Designing an antibody against a CdiI immunity protein domain

A glutamate sits in a loop of our target, a CdiI immunity protein domain-containing protein from Gammaproteobacteria, amid other acidic residues and several aromatic rings. We approach this site with an antibody Fv. No assay stands behind what follows: every structure and every outcome is computed.

Here is the target: MVKIKEPLHTVLVKYCDVECYDPQFIRESIISGRGFPYDAELVKNQLREVIDNQSMSPDEYEQLTKEDFDSQEDLFAWLEELLAEFP

And here is the starting antibody: VH: QITLKESGPTLVKPTQTLTLTCTVSGFSVSKTILHWIRQPPGKALEWLGVIDYRDKTKYNAAFMSRLTITKDNSKNQVVLTMNNMDPVDTATYYCARFGSQYKMFAYWGQGTLVTVSS VL: DIQMTQSPSSLSASVGDRVTITCKASQDIEDNVAWYQQKPGKAPKLLIYDADILETGVPDRFSGSGYGTDFTFTISSLQPEDIATYFCQQSQDSGTTFGQGTKLEIK

Predicted structure:
Amino acid sequence: MVKIKEPLHTVLVKYCDVECYDPQFIRESIISGRGFPYDAELVKNQLREVIDNQSMSPDEYEQLTKEDFDSQEDLFAWLEELLAEFP
Amino acid sequence: QITLKESGPTLVKPTQTLTLTCTVSGFSVSKTILHWIRQPPGKALEWLGVIDYRDKTKYNAAFMSRLTITKDNSKNQVVLTMNNMDPVDTATYYCARFGSQYKMFAYWGQGTLVTVSS
Amino acid sequence: DIQMTQSPSSLSASVGDRVTITCKASQDIEDNVAWYQQKPGKAPKLLIYDADILETGVPDRFSGSGYGTDFTFTISSLQPEDIATYFCQQSQDSGTTFGQGTKLEIK
């Protein structure tokens, strides 16, 4: 089991909660430089690494975000969509 | 600018099915998380349910047997369906949305009063 | 199911007065409390979230405090436009519930 690196771990917890996910807010915050105090390129690279190595399980993702997935395939399809929201 | 607006019938007879529509602008319904809340006259607000950005739903246990929330992406709308209406279901019905990064309702529609009466 | 008990149910005060409204949760909800203002015929307006954080554009005469089960909402100097009903709300994993409201009137 691979530990999720910071800042990706915090970004998943704070921005990807199943009840509060707001991709327009994420994008606008990164572009404006306000409301996203993390290195967006580093977050993208960390997320790409998780996807490429398949280093997160549905249970691990659910613990961070409360979003449940039935399979690795469904989770990683979602993680690709999530990565696409970062400009 | 984010806006929400409820529409539908204002009078429903007992046992009939209520269908209400929340039309949103300023964001896409396909990526939205939207709640339905009602307020009986002179009473507290009651949370009914939510549909999330993946179209998964969660309902208040008190209403879940007769409640359905769906999306209509072509019209940018979220739809509440509530079966077997009763006079106690008379209320103003709101659609509402959390603010970004907190679980509190920053955005509300104007509400629509639905009266259930024979 | 988390109950939110709000008091008082109604309150009459003069312009310039300090007004205090309380909510008590039936179990520990940390700081997961919001306060809303609702004028007749209108939807609620969010004033305070996470017990003590003002929503953007809300005047600083409004404030909130509390943690756990006991929460307080304060208007430091009542203005004529503050006539409304005020509600607390909890939001936790078990669902959302609202207080019954406090109707605030000007003497």

Antibody residues carry H: or L: for the heavy or light chain and are numbered sequentially along each. Target residues, such as our glutamate, Glu19, have no prefix. Each mutant is built on and compared with the baseline, the best design so far.

Mutant 1. The H:F98Y+H:Q101F variant is predicted to engage the target far less strongly than the baseline. In CDR-H3, H:Phe98 rests against Glu19, and H:Gln101 against Tyr15 and Phe25. Both replacements add bulk, which may fit poorly, but the mutant cannot be placed reliably on the target, so we cannot check.

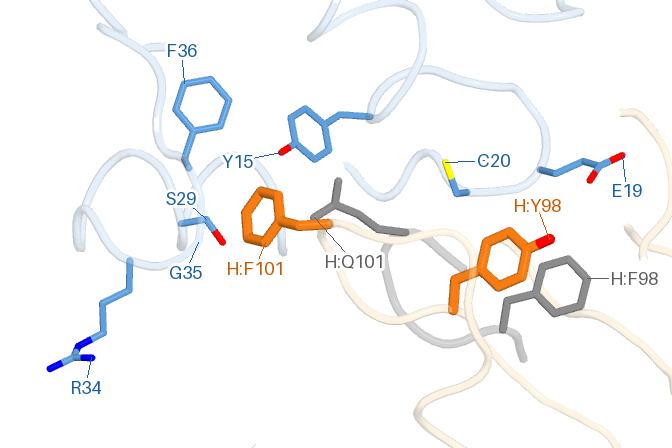
H:Q101F and H:F98Y near Tyr15, Glu19 and Cys20, with old side chains gray, new ones orange and target residues blue. Only one of the repeated predictions is pictured each time, with dashes for its possible hydrogen bonds; a bond that most other predictions lack is treated as absent in the text.

Mutant 2. As a result of H:D52A+H:Y53A+H:Y102R, predicted affinity decreases sharply. In CDR-H2, H:Asp52 lies near the like-charged Glu67, while H:Tyr53 hydrogen-bonds to Glu67 and nestles against Val18, Tyr21 and Trp78. H:Tyr102 in CDR-H3 only grazes Cys20. No dependable complex emerges, but losing the ring at H:53 plausibly outweighs any relief from repulsion.

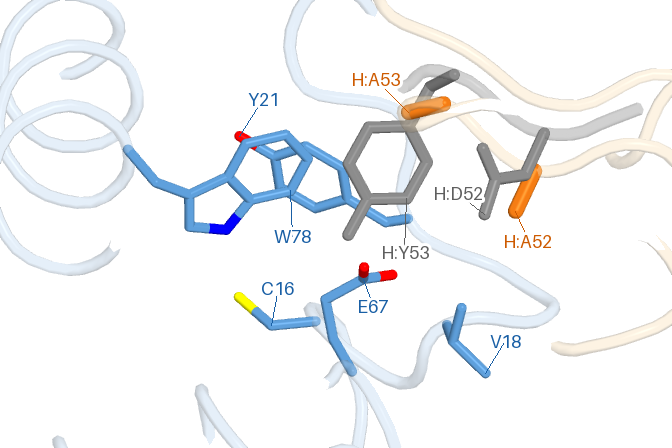
H:Y53A and H:D52A beside Val18, Tyr21, Glu67 and Trp78.

Mutant 3. In silico, the affinity of H:I33N+H:Q101E+H:K103G declines steeply. H:Ile33 in CDR-H1 covers Glu19, Cys20 and Tyr21, and H:Lys103 in CDR-H3 forms a salt bridge with Glu19. Removing that lysine while making H:Gln101 acidic probably suits an acidic site badly. The new contacts are uncertain, however, and no single substitution can be blamed.

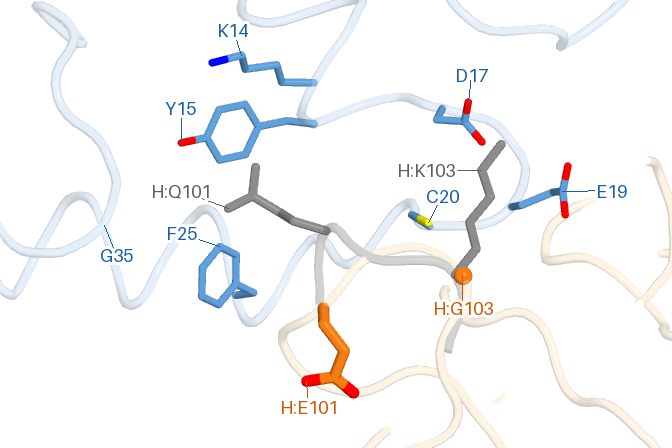
H:Q101E and H:K103G, laid onto the baseline pose, near Tyr15, Asp17, Glu19 and Phe25.

Mutant 4. Modelled binding strength for H:Y53L+H:R54D seems far lower than for the baseline. H:Arg54 in CDR-H2 lies along Phe69, pairs with Glu67 and hydrogen-bonds to the Asp68 backbone. Aspartate would bring negative charge to those acids, and leucine cannot make the tyrosine's hydrogen bond. This is inference, since the mutant's placement is unresolved.

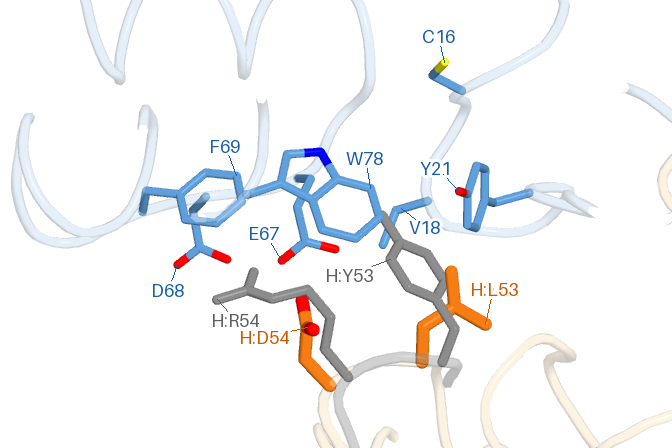
H:Y53L and H:R54D, laid onto the baseline pose, near Glu67, Asp68, Phe69 and Trp78.

Mutant 5. The H:Y53F+H:Y102R pair severely compromises predicted affinity. Phenylalanine keeps the ring but lacks the hydroxyl for bonding to Glu67, so a polar group may matter here. Yet the arginine introduced near Cys20 could also be responsible, and we have no trustworthy structure to decide.

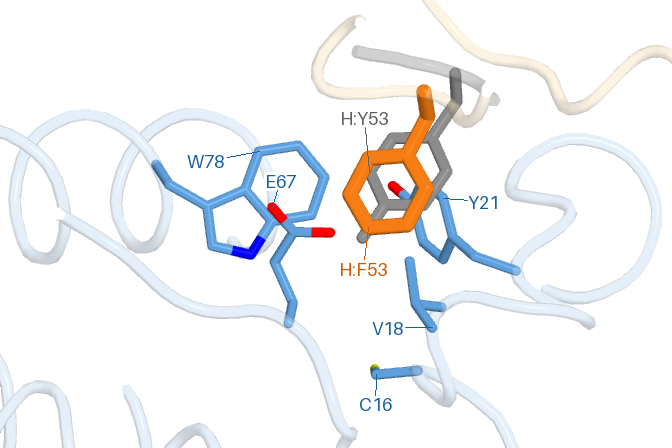
H:Y53F among Val18, Tyr21, Glu67 and Trp78.

Mutant 6. The H:Y53M+H:K103S variant is expected to engage the target much less strongly than the baseline. Its position on the target is unclear. Methionine offers neither a ring to Trp78 nor a hydroxyl to Glu67, and serine cannot form a salt bridge with Glu19, so either loss could contribute.

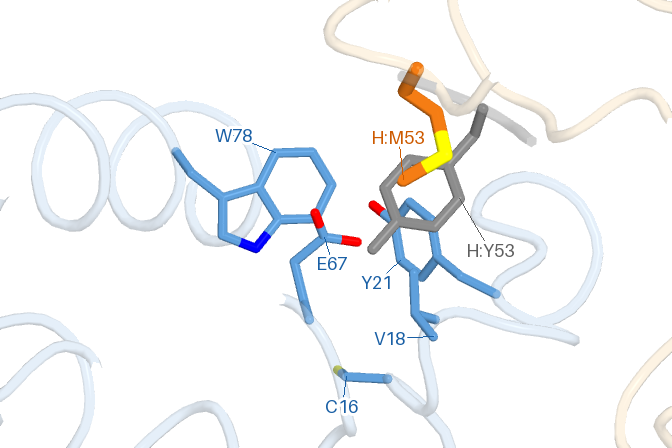
H:Y53M with Val18, Tyr21, Glu67 and Trp78.

Mutant 7. As a result of H:K31T+H:D52Y, predicted affinity increases. In CDR-H1, H:Lys31 touches Pro23 and pairs with Glu85, whereas threonine makes no lasting contact here. At H:52, an aspartate close to Glu67 becomes a tyrosine that leans on Glu19 and hydrogen-bonds to it. Elsewhere, H:Arg54 loses its bond to the Asp68 backbone, H:Lys103 loses its salt bridge to Glu19, and L:Asp93 no longer sits close to that glutamate. Trading repulsion for a hydrogen bond may explain the gain, though neither substitution is tested alone. We carry both forward as the new baseline.

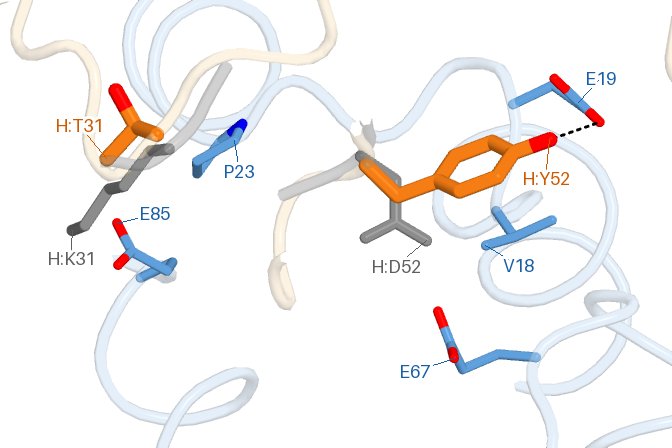
H:K31T and H:D52Y with Glu19, Pro23, Glu67 and Glu85.

Mutant 8. In silico, the affinity of H:Q101E+L:T96Y falls far below the baseline. H:Glu101 keeps the glutamine's contact with Phe25 but loses Tyr15. In CDR-L3, L:Tyr96 hydrogen-bonds to Glu19 where threonine had no stable partner, but H:Tyr52 loses its own bond to that residue. We apparently just exchange one bond for another while adding unwelcome negative charge.

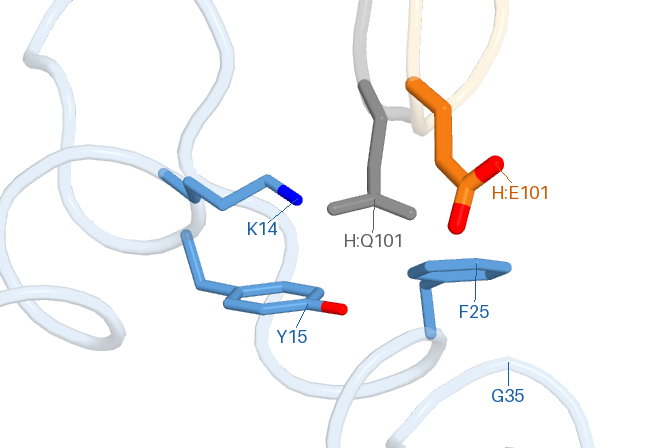
H:Q101E near Lys14, Tyr15 and Phe25.

Mutant 9. Computed binding strength for H:I33V+H:Y52K seems much lower than for the baseline. The shorter valine still reaches Glu19 but lets go of Cys20. Lysine settles against Val18 without replacing the tyrosine's bond to Glu19, and the salt bridge from H:Arg54 to Glu67 disappears. Positive charge alone, it appears, is not enough.

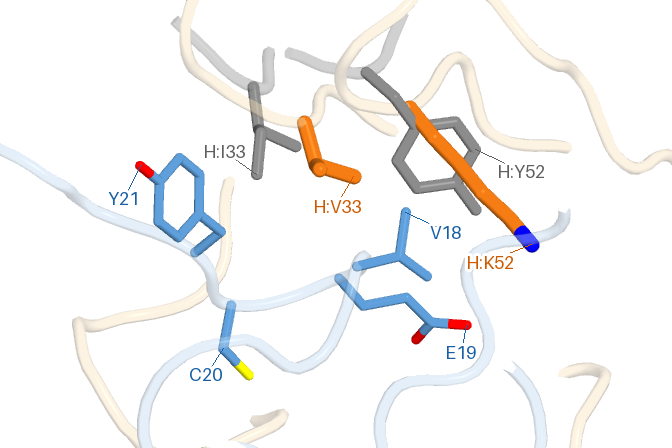
H:I33V and H:Y52K beside Val18, Glu19, Cys20 and Tyr21.

Mutant 10. The H:S100Y+H:Q101N pair greatly compromises modelled affinity. In CDR-H3, H:Ser100 hydrogen-bonds to Asp22 and, like H:Gln101, touches Phe25. Tyrosine may be too large for the serine's role and asparagine too short for the glutamine's, although no reliable arrangement confirms this.

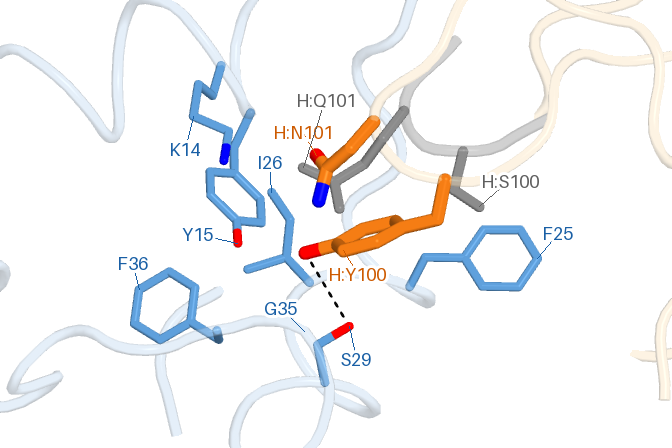
H:S100Y and H:Q101N near Lys14, Tyr15 and Phe25.

Mutant 11. The H:S100A+H:Q101E variant is predicted to bind far less strongly than the baseline. Both new residues still meet Phe25, but the Asp22 hydrogen bond and the Tyr15 contact are gone, and H:Lys103 now approaches the target's like-charged Lys66. Touching Phe25 seems insufficient to hold this loop.

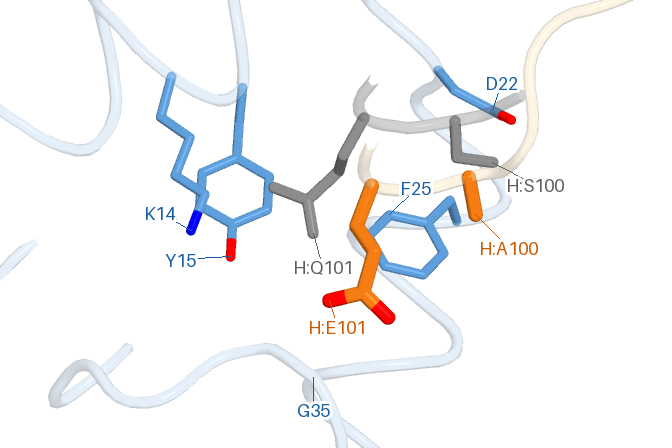
H:Q101E and H:S100A with Tyr15, Asp22 and Phe25.

Mutant 12. With H:S100F+H:Q101F, computed affinity decreases greatly. H:Phe100 stays against Phe25 but cannot bond to Asp22, while H:Phe101 leaves Tyr15 and Phe25 for Arg34. H:Tyr52 also loses its bond to Glu19. Extra hydrophobic surface looks like a poor trade for these contacts.

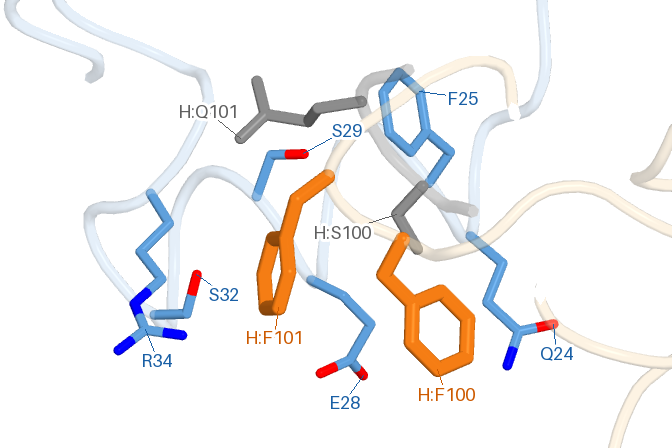
H:Q101F and H:S100F, with the old binder laid onto the new pose, near Gln24, Phe25 and Arg34.

Mutant 13. In silico, the affinity of H:F98H+H:Y102F declines sharply. The phenylalanine against Glu19 becomes a smaller, polar ring, and the tyrosine brushing Cys20 loses its hydroxyl. The mutant finds no convincing placement, and those modest contacts do not explain so large a drop.

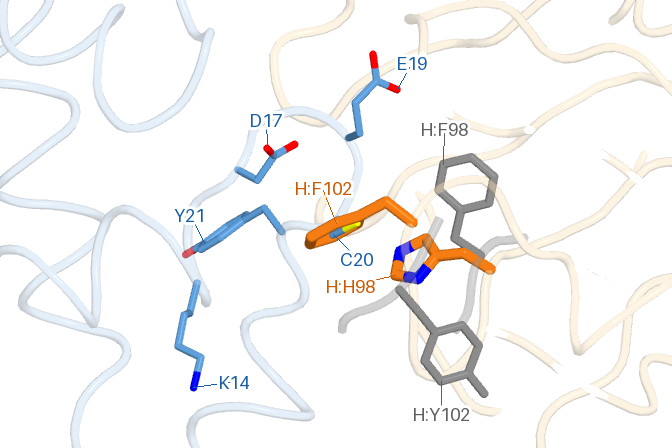
H:F98H and H:Y102F, laid onto the baseline pose, near Asp17, Glu19 and Cys20.

Mutant 14. Predicted binding strength for L:V33L+L:Q92K+L:G95S seems about level with the baseline. The first position is in CDR-L1 and the others in CDR-L3. None holds a steady contact with the target before or after, which probably explains the tolerance. We keep the baseline unchanged.

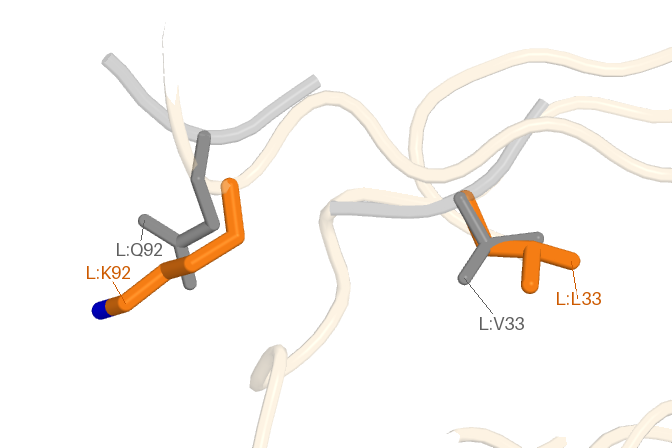
L:V33L and L:Q92K, with no target residue close enough to draw.

Mutant 15. The H:I33N+H:Y53H+H:K58R combination boosts predicted affinity. Where isoleucine rests on Glu19 and Cys20, H:Asn33 hydrogen-bonds to the backbone of Val18 and Glu19. H:His53 keeps a ring against Tyr21 and Trp78 and bonds to Glu67, which the baseline's tyrosine no longer does. In CDR-H2, H:Arg58 turns the lysine's glancing contact with Glu19 into a salt bridge, and H:Arg54 regains its bond to the Asp68 backbone. The richer polar network is a likely cause, though we cannot divide the credit. All three substitutions enter the baseline, including H:I33N, which fares badly in different company in mutant 3.

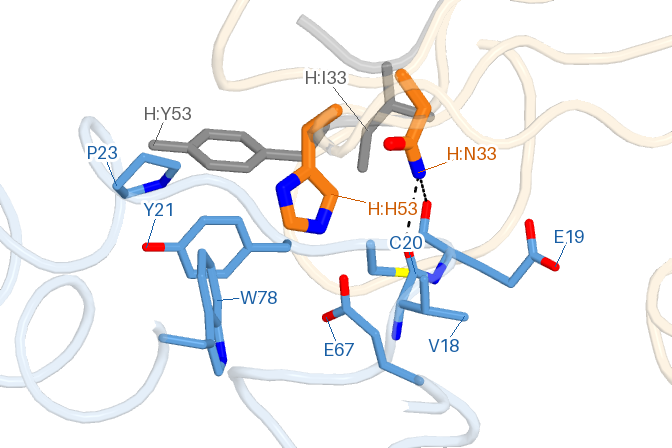
H:Y53H and H:I33N among Val18, Glu19, Tyr21, Glu67 and Trp78.

Mutant 16. The H:R54N+H:K56H+L:S94K variant is expected to engage the target less strongly than the baseline. H:Asn54 hydrogen-bonds to Glu67 but gives up the arginine's salt bridge, its backbone bond and its contacts with Phe69 and Trp78. Nearby, H:His56 only skims Asp68, with which lysine forms a salt bridge, and H:His53 slips off Tyr21. In CDR-L3, L:Lys94 loses the serine's faint touch on Glu19. Weaker charge pairing in CDR-H2 plausibly accounts for the decline.

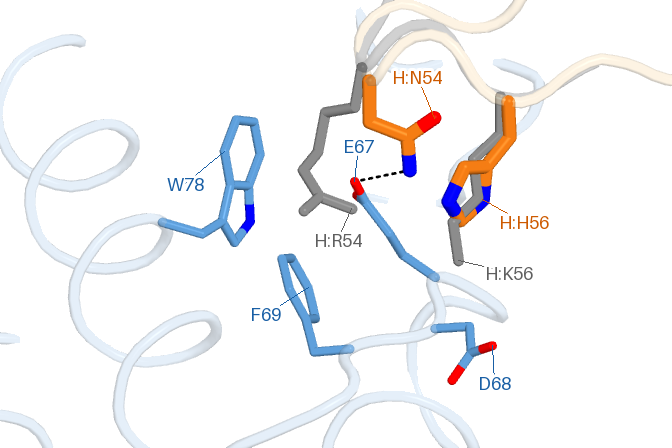
H:R54N and H:K56H beside Glu67, Asp68, Phe69 and Trp78.

Mutant 17. As a result of H:F98I+H:K103G, modelled affinity decreases steeply. Isoleucine scarcely reaches Glu19, where phenylalanine lies against it. In this baseline H:Lys103 pairs with Asp17 and stretches over Glu19 and Cys20, and glycine keeps none of that. H:Gln101 also loses a hydrogen bond to the Lys14 backbone, suggesting that CDR-H3 loosens more widely.

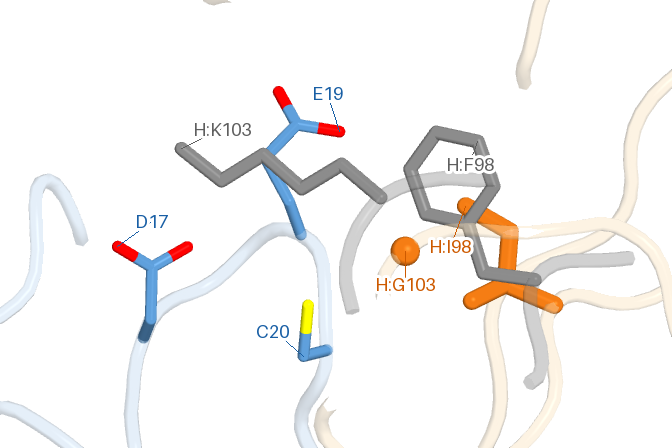
H:K103G and H:F98I near Asp17, Glu19 and Cys20.

Our best design is therefore mutant 15, which carries H:K31T+H:I33N+H:D52Y+H:Y53H+H:K58R. It is predicted to bind far better than the starting antibody, with moderate confidence in the modelled interface.

Here is its sequence: VH: QITLKESGPTLVKPTQTLTLTCTVSGFSVSTTNLHWIRQPPGKALEWLGVIYHRDKTRYNAAFMSRLTITKDNSKNQVVLTMNNMDPVDTATYYCARFGSQYKMFAYWGQGTLVTVSS VL: DIQMTQSPSSLSASVGDRVTITCKASQDIEDNVAWYQQKPGKAPKLLIYDADILETGVPDRFSGSGYGTDFTFTISSLQPEDIATYFCQQSQDSGTTFGQGTKLEIK

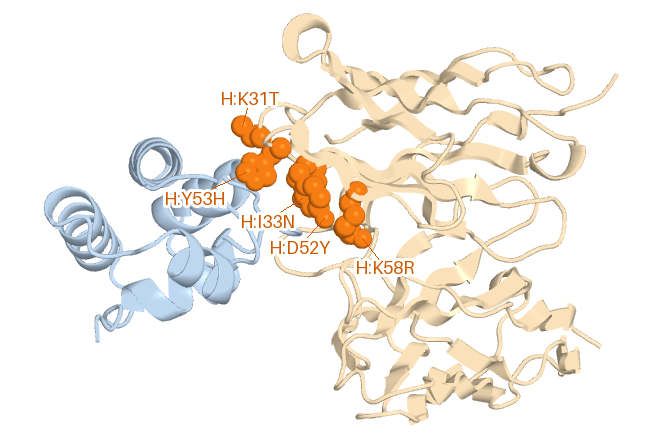
The whole final complex, with the target pale blue, the antibody pale orange and side chains that differ from the start as orange spheres.

So what does this target want? The predictions favor a heavy chain that surrounds Glu19, with a hydrogen-bonding tyrosine at H:52, arginine at H:58, phenylalanine at H:98 and asparagine at H:33 to reach the backbone. At H:53 they favor a polar ring that can meet Tyr21 and Trp78 while bonding to Glu67. The other acids take positive partners: H:Arg54 for Glu67, H:Lys56 for Asp68, H:Lys103 for Asp17 and the untested H:Arg97 for Asp22. Beside Phe25, the preference is for neutral, polar side chains, the small H:Ser100 and the longer H:Gln101.

Because the substitutions come in groups, each of these preferences is an inference. Together, the predictions argue against adding acids at H:54 or H:101, stripping out the positive partners of the site's acids, removing the ring at H:53, or putting bulky aromatics at H:100 and H:101.